Client: My target is the chemotaxis protein CheW from Stenotrophomonas. The site is mostly strands, with adjoining helix and loop residues.

Target: MTVPLPYDPFLQASSEPLLELVIVRVGCDLFGVDVESAVEIRGPETLTRTRDRQFVVSIRGQDVPVVDLGLITGGDAVGTGCPAMLLVQSAVQLFALAVDEVLVIESLSAWRAEPAAHSDRFAELCPQGVQLGNGKRVAVIDPGRALSIQQRLEIDSG

Starting minibinder: PLFIPKTEEEFDALYRFLREEYGDDMEVELIMKNGRRMIRLSGDVPEEVRERFPRVIILHLYR

Predicted structure:
């Protein structure tokens, strides 16, 4: 008796028909942020430091925590006067991702997430990556991990 | 600003809202870039857009 494998609706749900990423750059590195987490893209902003050593940016009268992508990737900080930021809504809170550039929104059909290798220097920040249509590989930022890494760096520098 | 809706339904609703509420005062322009439909508004972002369309990405155009 030839019995076909059961049709697993979770397999269909896990094969997302479209992945859309906001592509950002720090230095020579490209990173993707899921478009569903993206809220707003702003140009040059001035950062301030709170009493608790947290960097914030004032958005419409509210202080929004800053995650410096240069710092959390172990490179040169984007720093004060950053040229661009992407407001990102994580499960925990809204934060501003400071970057050198916001490039483009890429749309990928039939994509597959590939876990980062343990030796990948961005494995904590970007547990997954994807290959773009131009052959470039983009690490995908996990917003919760980005926020956690920034918070850890702020504590350790105190 | 450019508004970047995340779905076709969101695009249609936002485009209609902007045309109906602000079309006499501002240019409301459909833009196609990298295969994605966007809406350019000539004036400032209306606060009601943020309230009614919280998932629409707002791109501020800096030089």
């Amino acid at each position: 008796m030839t019995v076909p494998l059961p049709y697993d609706p979770f397999l269909q749900a896990s094969s997302e028909p479209l992945l859309e990423l906001v592509i950002v750059r720090v230095g020579c590195d490209l990173f993707g942020v899921d478009v569903e987490s993206a809220v707003e893209i702003r140009g040059p902003e001035t950062l301030t430091r709170t009493r608790d050593r947290q960097f914030v940016v004032s958005i419409r009268g509210q202080d929004v925590p800053v995650v410096d992508l240069g710092l959390i990737t172990g490179g040169d900080a984007v720093g004060t006067g950053c040229p661009a930021m992407l407001l990102v809504q994580s499960a925990v809170q809204l934060f501003a991702l400071a970057v050198d550039e916001v490039l483009v929104i890429e749309s990928l059909s039939a994509w597959r997430a590939e876990p980062a290798a343990h030796s990948d220097r961005f494995a904590e920040l970007c547990p997954q990556g994807v290959q773009l249509g131009n052959g470039k590989r983009v690490a995908v930022i996990d917003p919760g991990r980005a926020l956690s890494i920034q918070q850890r760096l702020e504590i350790d520098s105190g | 600003p450019l508004f970047i809706p995340k779905t076709e339904e969101e695009f249609d609703a936002l485009y209609r809202f902007l045309r109906e509420e602000y079309g006499d005062d501002m240019e409301v322009e459909l833009i196609m870039k990298n295969g994605r439909r966007m809406i350019r508004l000539s004036g400032d972002v209306p606060e009601e857009v943020r309230e009614r369309f919280p998932r629409v990405i707002i791109l501020h155009l800096y030089r």

Consultant: All structures and binding changes here are predictions, not measurements.

Client: What do V56I and Y62T do to the binder?

Consultant: Predicted binding is about the same, so the start remains the baseline. Either residue at 56 only grazes target V39. T62 keeps target P44 but loses R42 and G43, while binder H60 picks up R42, perhaps compensating.

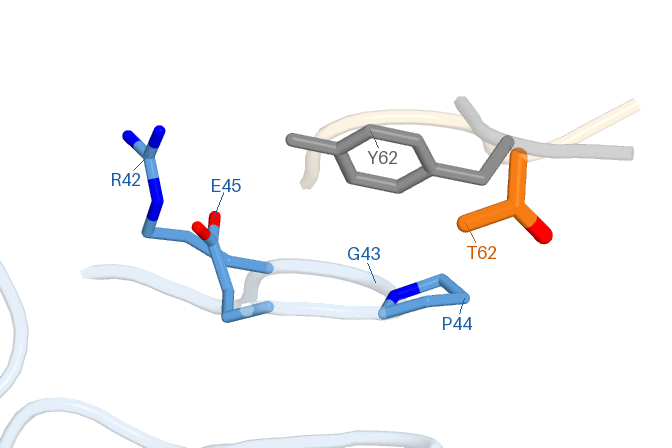
Y62T beside target R42, G43 and P44, with the old side chain gray, the new one orange and target residues blue. Here and below, any dashes link polar atoms that lie close in one sampled model; the text counts only contacts that most of the models share.

Client: And R36D, V56Y and L59F?

Consultant: This mutant is predicted to bind worse and cannot be placed reliably. Binder R36 forms a salt bridge with target E20, which aspartate could repel, though either new aromatic may also contribute.

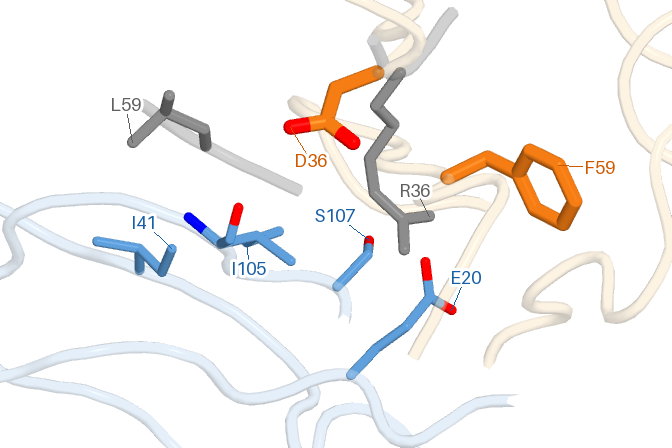
R36D and L59F, overlaid on the earlier pose, near target E20, I41 and I105.

Client: What about R50Y with L59I?

Consultant: The predicted effect is positive, and both enter the baseline. Binder R50, on helix 2, pairs with target E40 but lies near the positive target R60. Tyrosine gives up the bridge and still rests against R60, plausibly relieving repulsion. I59 retains contact with target I41, while binder I57 loses it.

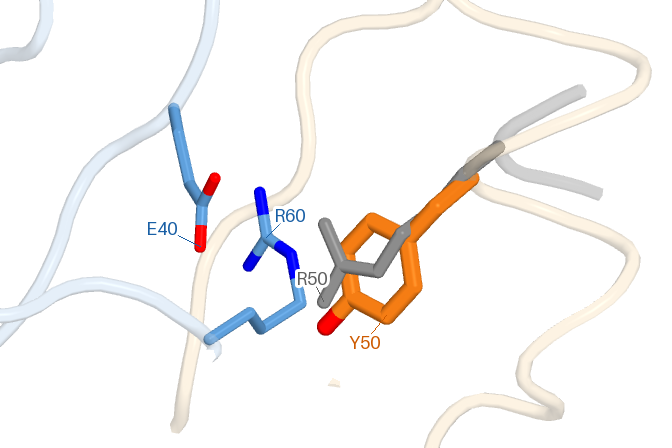
R50Y beside target E40 and R60.

Client: Y50R, R55D and I59L?

Consultant: They are expected to reduce affinity sharply. Two mutations simply restore starting residues, so the size of the drop implicates R55D, which replaces the salt-bridge partner of target E36 with a like charge. The pose is too uncertain to confirm this.

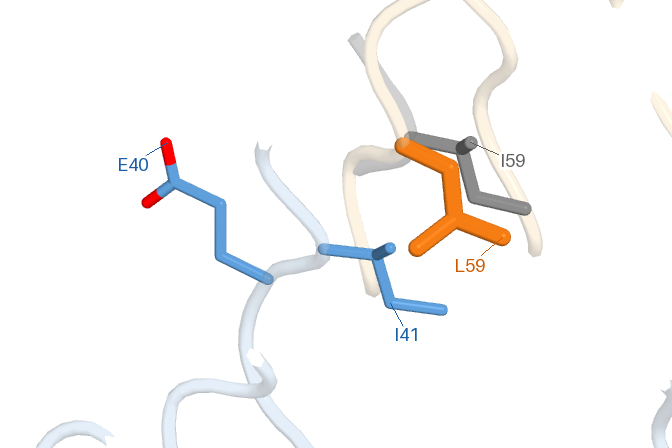
I59L on the earlier pose, near target E40 and I41.

Client: How do P54Y and I57F fare?

Consultant: The mutant is far less likely to bind, by the model, and has no dependable pose. In the baseline, P54 skims target V39 and I57 sits against A38. Aromatic rings may crowd these spots.

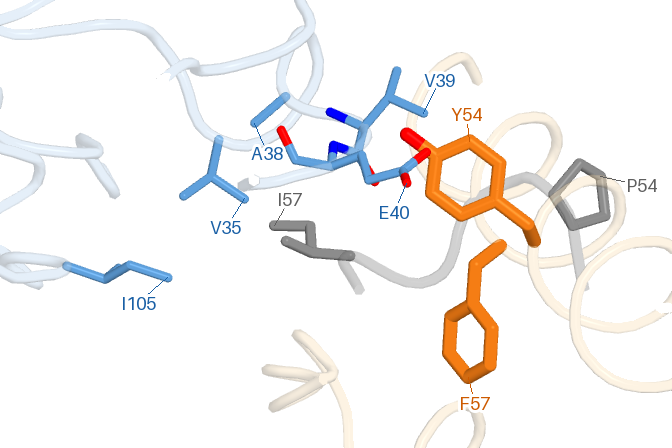
P54Y and I57F superimposed on the earlier pose, around target A38 and V39.

Client: Y50N, I59W and Y62T?

Consultant: These are predicted to strengthen binding and become the baseline. On binder strand 4, W59 reaches target V102 as well as I41, and I57 regains I41. N50 only brushes target R60, as T62 does G43 and P44. Wider hydrophobic coverage by tryptophan is a plausible cause, though it is not isolated.

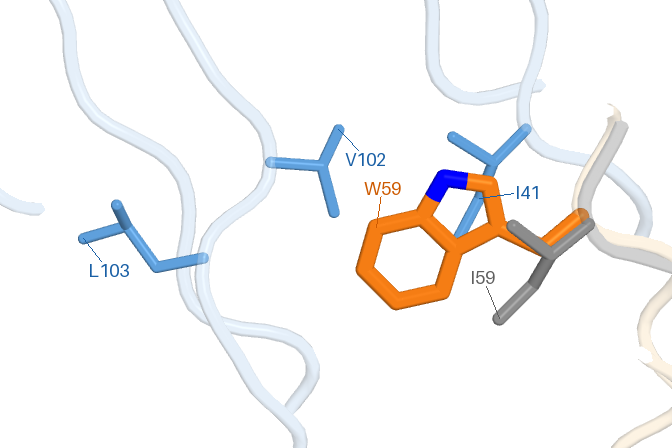
I59W with target I41, V102 and L103.

Client: What happens with K6N and R55I?

Consultant: The predicted effect is strongly negative, with no clear placement. Binder K6 hydrogen-bonds to the backbone of target V35, E36 and A38, and binder R55 pairs with E36. Asparagine may be too short, and isoleucine cannot form a salt bridge.

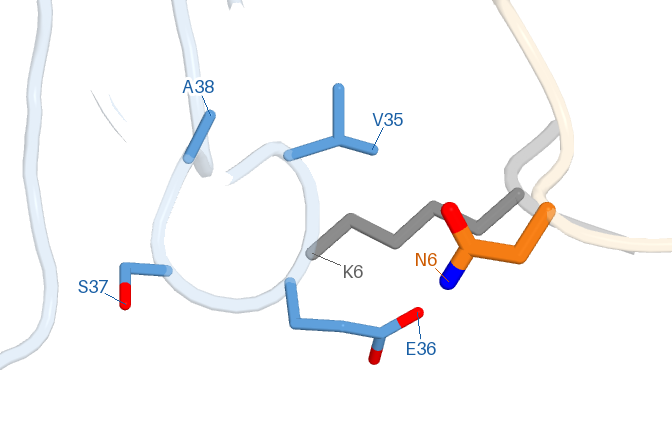
K6N on the earlier pose, beside target V35, E36 and A38.

Client: K6F with I58M?

Consultant: Much worse binding is predicted, and the pose is unresolved. Phenylalanine lacks lysine's hydrogen-bond donor. Binder I58 pairs backbone to backbone with target V39 and I41, and methionine may support that strand less well.

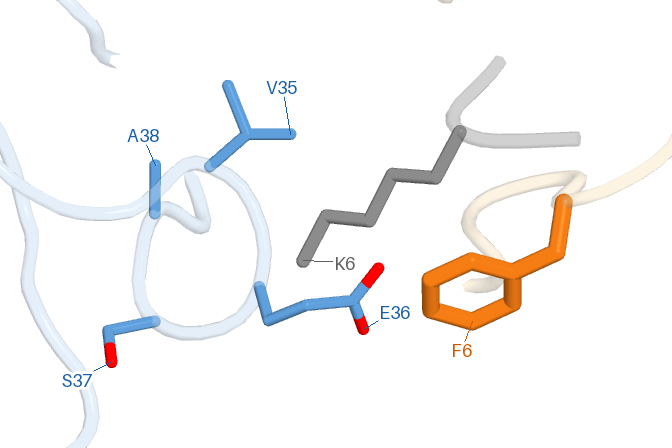
K6F overlaid on the earlier pose, near target V35 through A38.

Client: I57M and H60Q?

Consultant: They are predicted to weaken binding greatly. Yet Q60 keeps histidine's hydrogen bonds to target E40 and the I41 backbone, along with its packing, while M57 keeps target A38 and trades I41 for V22 and V39. The contacts do not explain so large a loss.

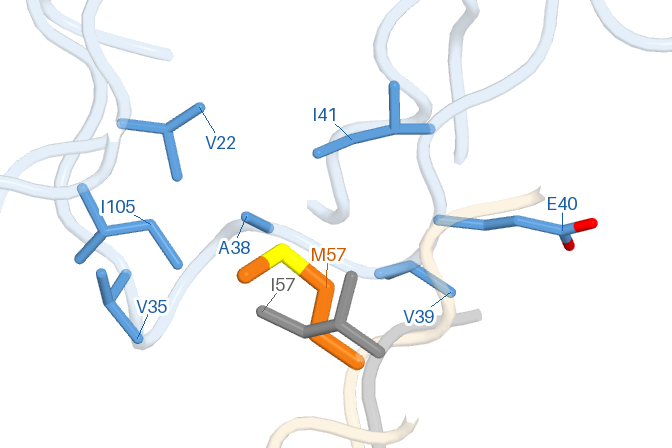
I57M among target V22, A38, V39 and I41.

Client: How about W59L and H60I?

Consultant: By the model, binding becomes far less likely, with no trustworthy pose. Leucine probably falls short of target V102, and isoleucine's side chain cannot hydrogen-bond to target E40.

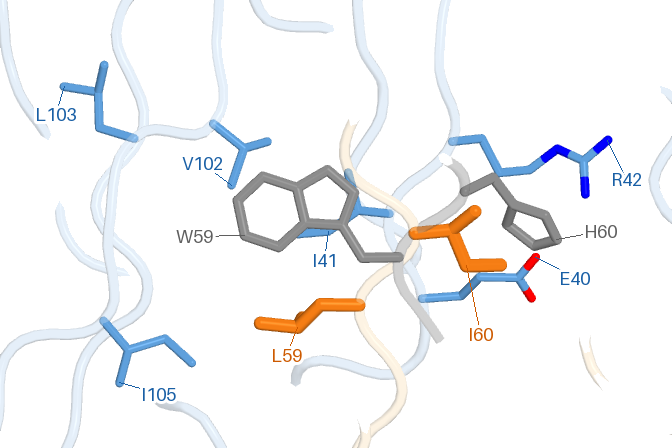
H60I and W59L near target E40, I41, R42 and V102.

Client: N34S and I58T?

Consultant: The pair is expected to reduce affinity. S34 loses a faint touch on target V104 and I105, while T58 keeps the backbone bonds to target V39 and I41. Isoleucine's hydrophobic bulk may matter, but the contacts leave the cause unclear.

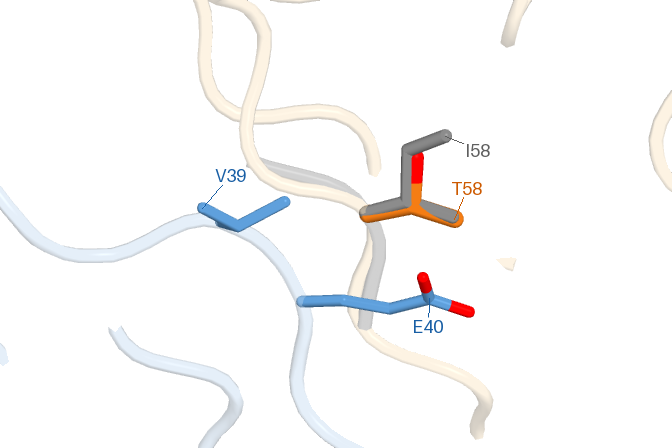
I58T beside target V39 and E40.

Client: What of I4K with I58F?

Consultant: That mutant is predicted to bind far worse, and its placement is uncertain. Binder I4 lies against target I105, a nonpolar partner ill suited to lysine. Phenylalanine might also disturb the paired strand.

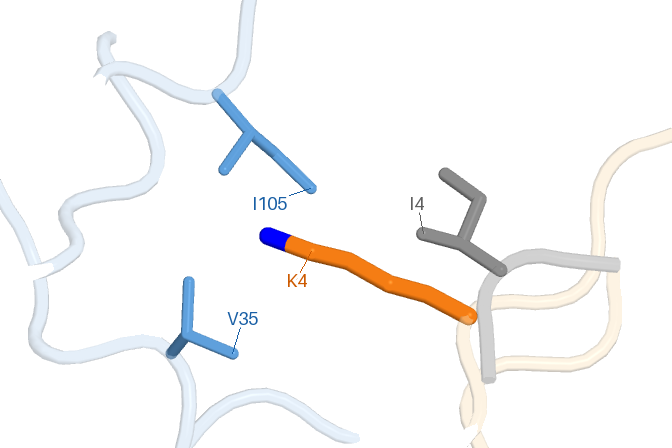
I4K on the earlier pose, with target V35 and I105.

Client: K6I and R55K?

Consultant: A large loss of affinity is expected, and no reliable pose emerges. Isoleucine cannot reproduce lysine's bonds to the target backbone. K55 keeps the positive charge, though perhaps not arginine's reach toward target E36.

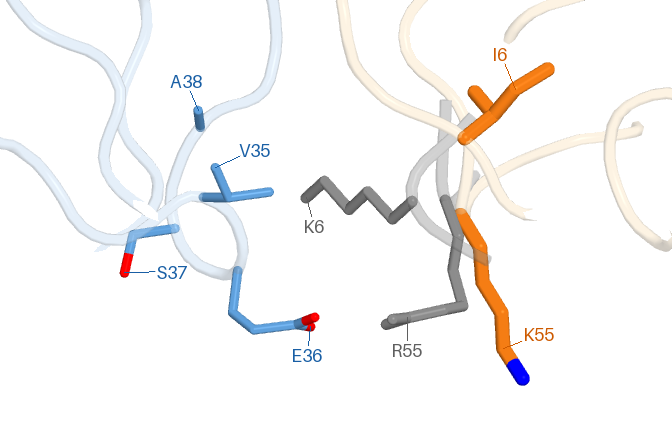
K6I and R55K superimposed on the earlier pose, near target V35, E36 and A38.

Client: N50Y and L61N?

Consultant: They are expected to enhance affinity, and both join the baseline. Y50 lies against target R60, which asparagine hardly reaches, while neither residue at 61 holds a target contact. Ring packing against arginine is the likelier explanation, although N61 could help indirectly.

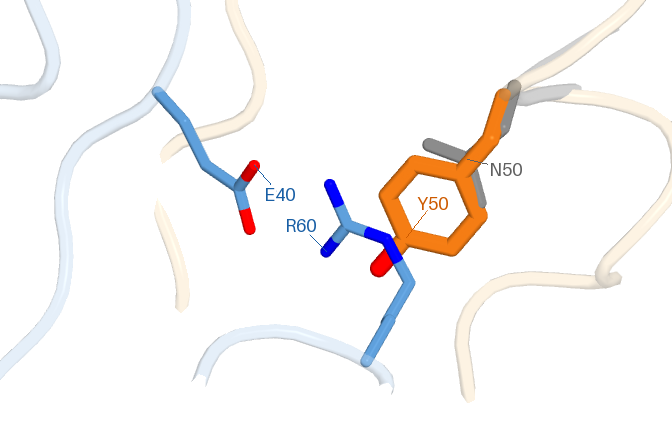
N50Y with target E40 and R60.

Client: What do N34W and I57W do?

Consultant: Their predicted effect is strongly negative, leaving the pose undefined. Binder I57 fits against target A38, and N34 just reaches V104 and I105. Tryptophan may be too large at either position.

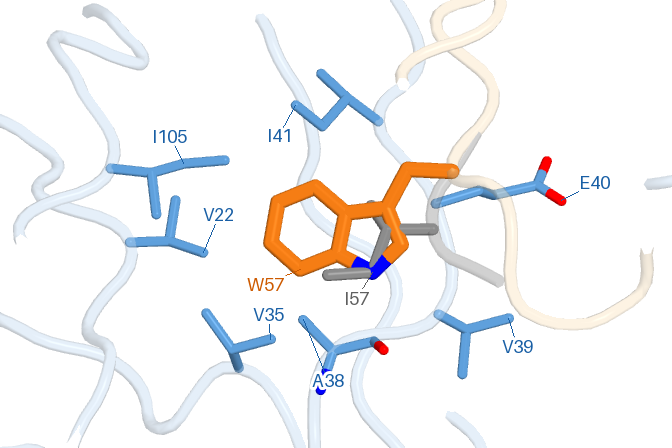
I57W amid target V22, A38, V39 and I41.

Client: I4T, N34H and I57W?

Consultant: This mutant is also much less likely to bind, by the model, and lacks a settled pose. The recurrence of I57W suggests crowding near target A38, but threonine also offers target I105 less nonpolar surface, and H34 may contribute.

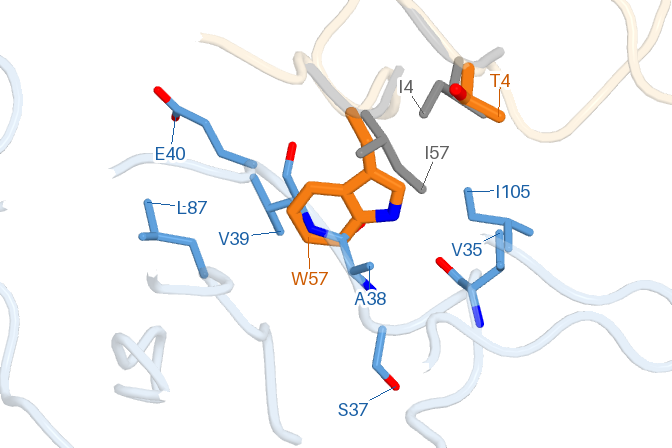
I57W and I4T on the earlier pose, near target V35, A38 and I105.

Client: W59V with H60M?

Consultant: They are predicted to weaken binding. V59 holds target I41 but loses V102. M60 loses target E40 and R42, keeping the backbone bond to I41 and adding one to G43. Binder R36 gains target I105, but these additions apparently do not compensate.

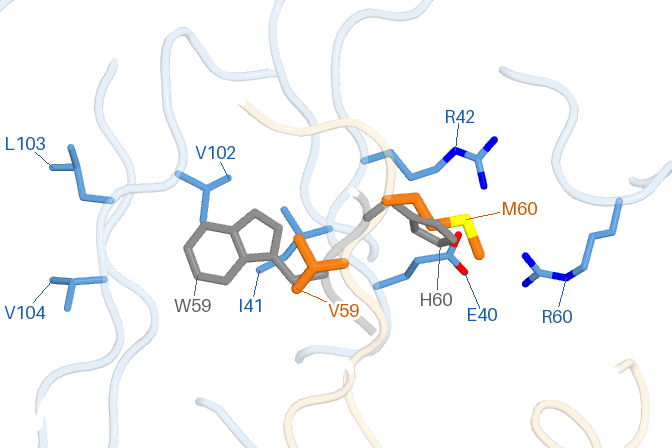
H60M and W59V beside target E40, I41, R42 and V102.

Client: K6Y, R36K and Y50A?

Consultant: Predicted binding is far worse. Y6 still lies against target V35 and E36 but hydrogen-bonds only to A38, and A50 lets go of target R60. Either loss could matter. K36 preserves the bridge to target E20, and binder I57 gains target V35.

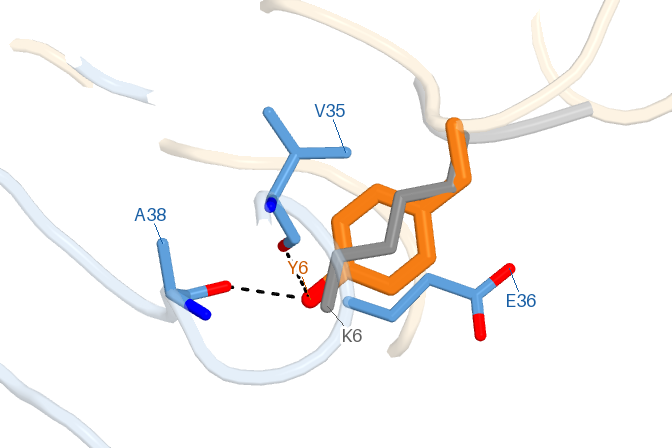
K6Y beside target V35, E36 and A38.

Client: I58F, W59T and T62Q?

Consultant: These are expected to reduce affinity greatly, with no credible pose. Threonine probably cannot span target I41 and V102 as tryptophan does, and F58 may upset strand pairing. Binder T62 has no stable contact to lose.

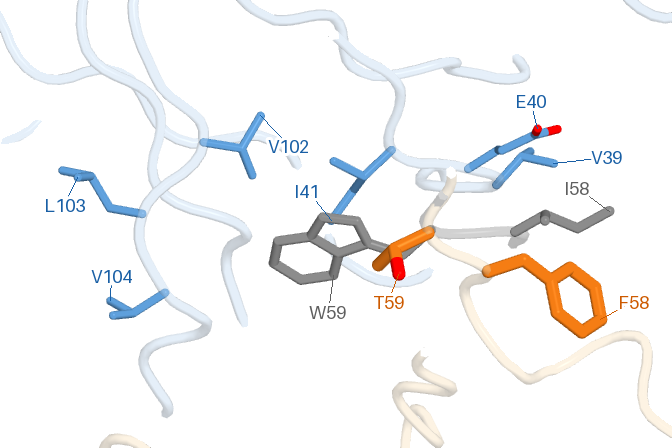
I58F and W59T overlaid on the earlier pose, near target V39, I41 and V102.

Client: Which design is best overall?

Consultant: The baseline carrying R50Y, L59W, L61N and Y62T. It is predicted to bind far better than the start, with a confidently modelled interface.

Its sequence: PLFIPKTEEEFDALYRFLREEYGDDMEVELIMKNGRRMIRLSGDVPEEVYERFPRVIIWHNTR

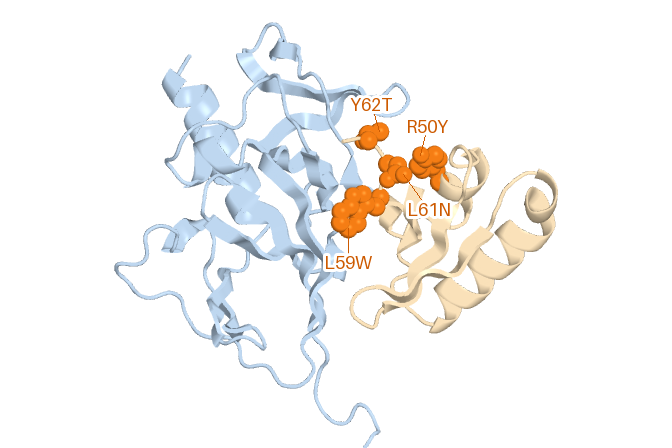
The final complex, with CheW pale blue, the binder pale orange and side chains that differ from the start as orange spheres.

Client: So what does this target want from a binder?

Consultant: The predictions favor a strand that pairs with the backbone of target V39 and I41 through binder I58 and H60. Along it, they favor isoleucine at 57 against target A38, a broad hydrophobic ring at 59 over I41 and V102, and histidine at 60 meeting E40 and R42.

Around that strand, they favor lysine at 6 donating hydrogen bonds to the target backbone, arginines at 55 and 36 facing target E36 and E20, nonpolar I4 on target I105, and an uncharged aromatic at 50 against target R60.

They disfavor aromatics at 57 or 58, smaller residues at 59, replacing binder K6 or H60, and acids facing the target's glutamates. Every mutant combines mutations, so each single-position preference remains an inference.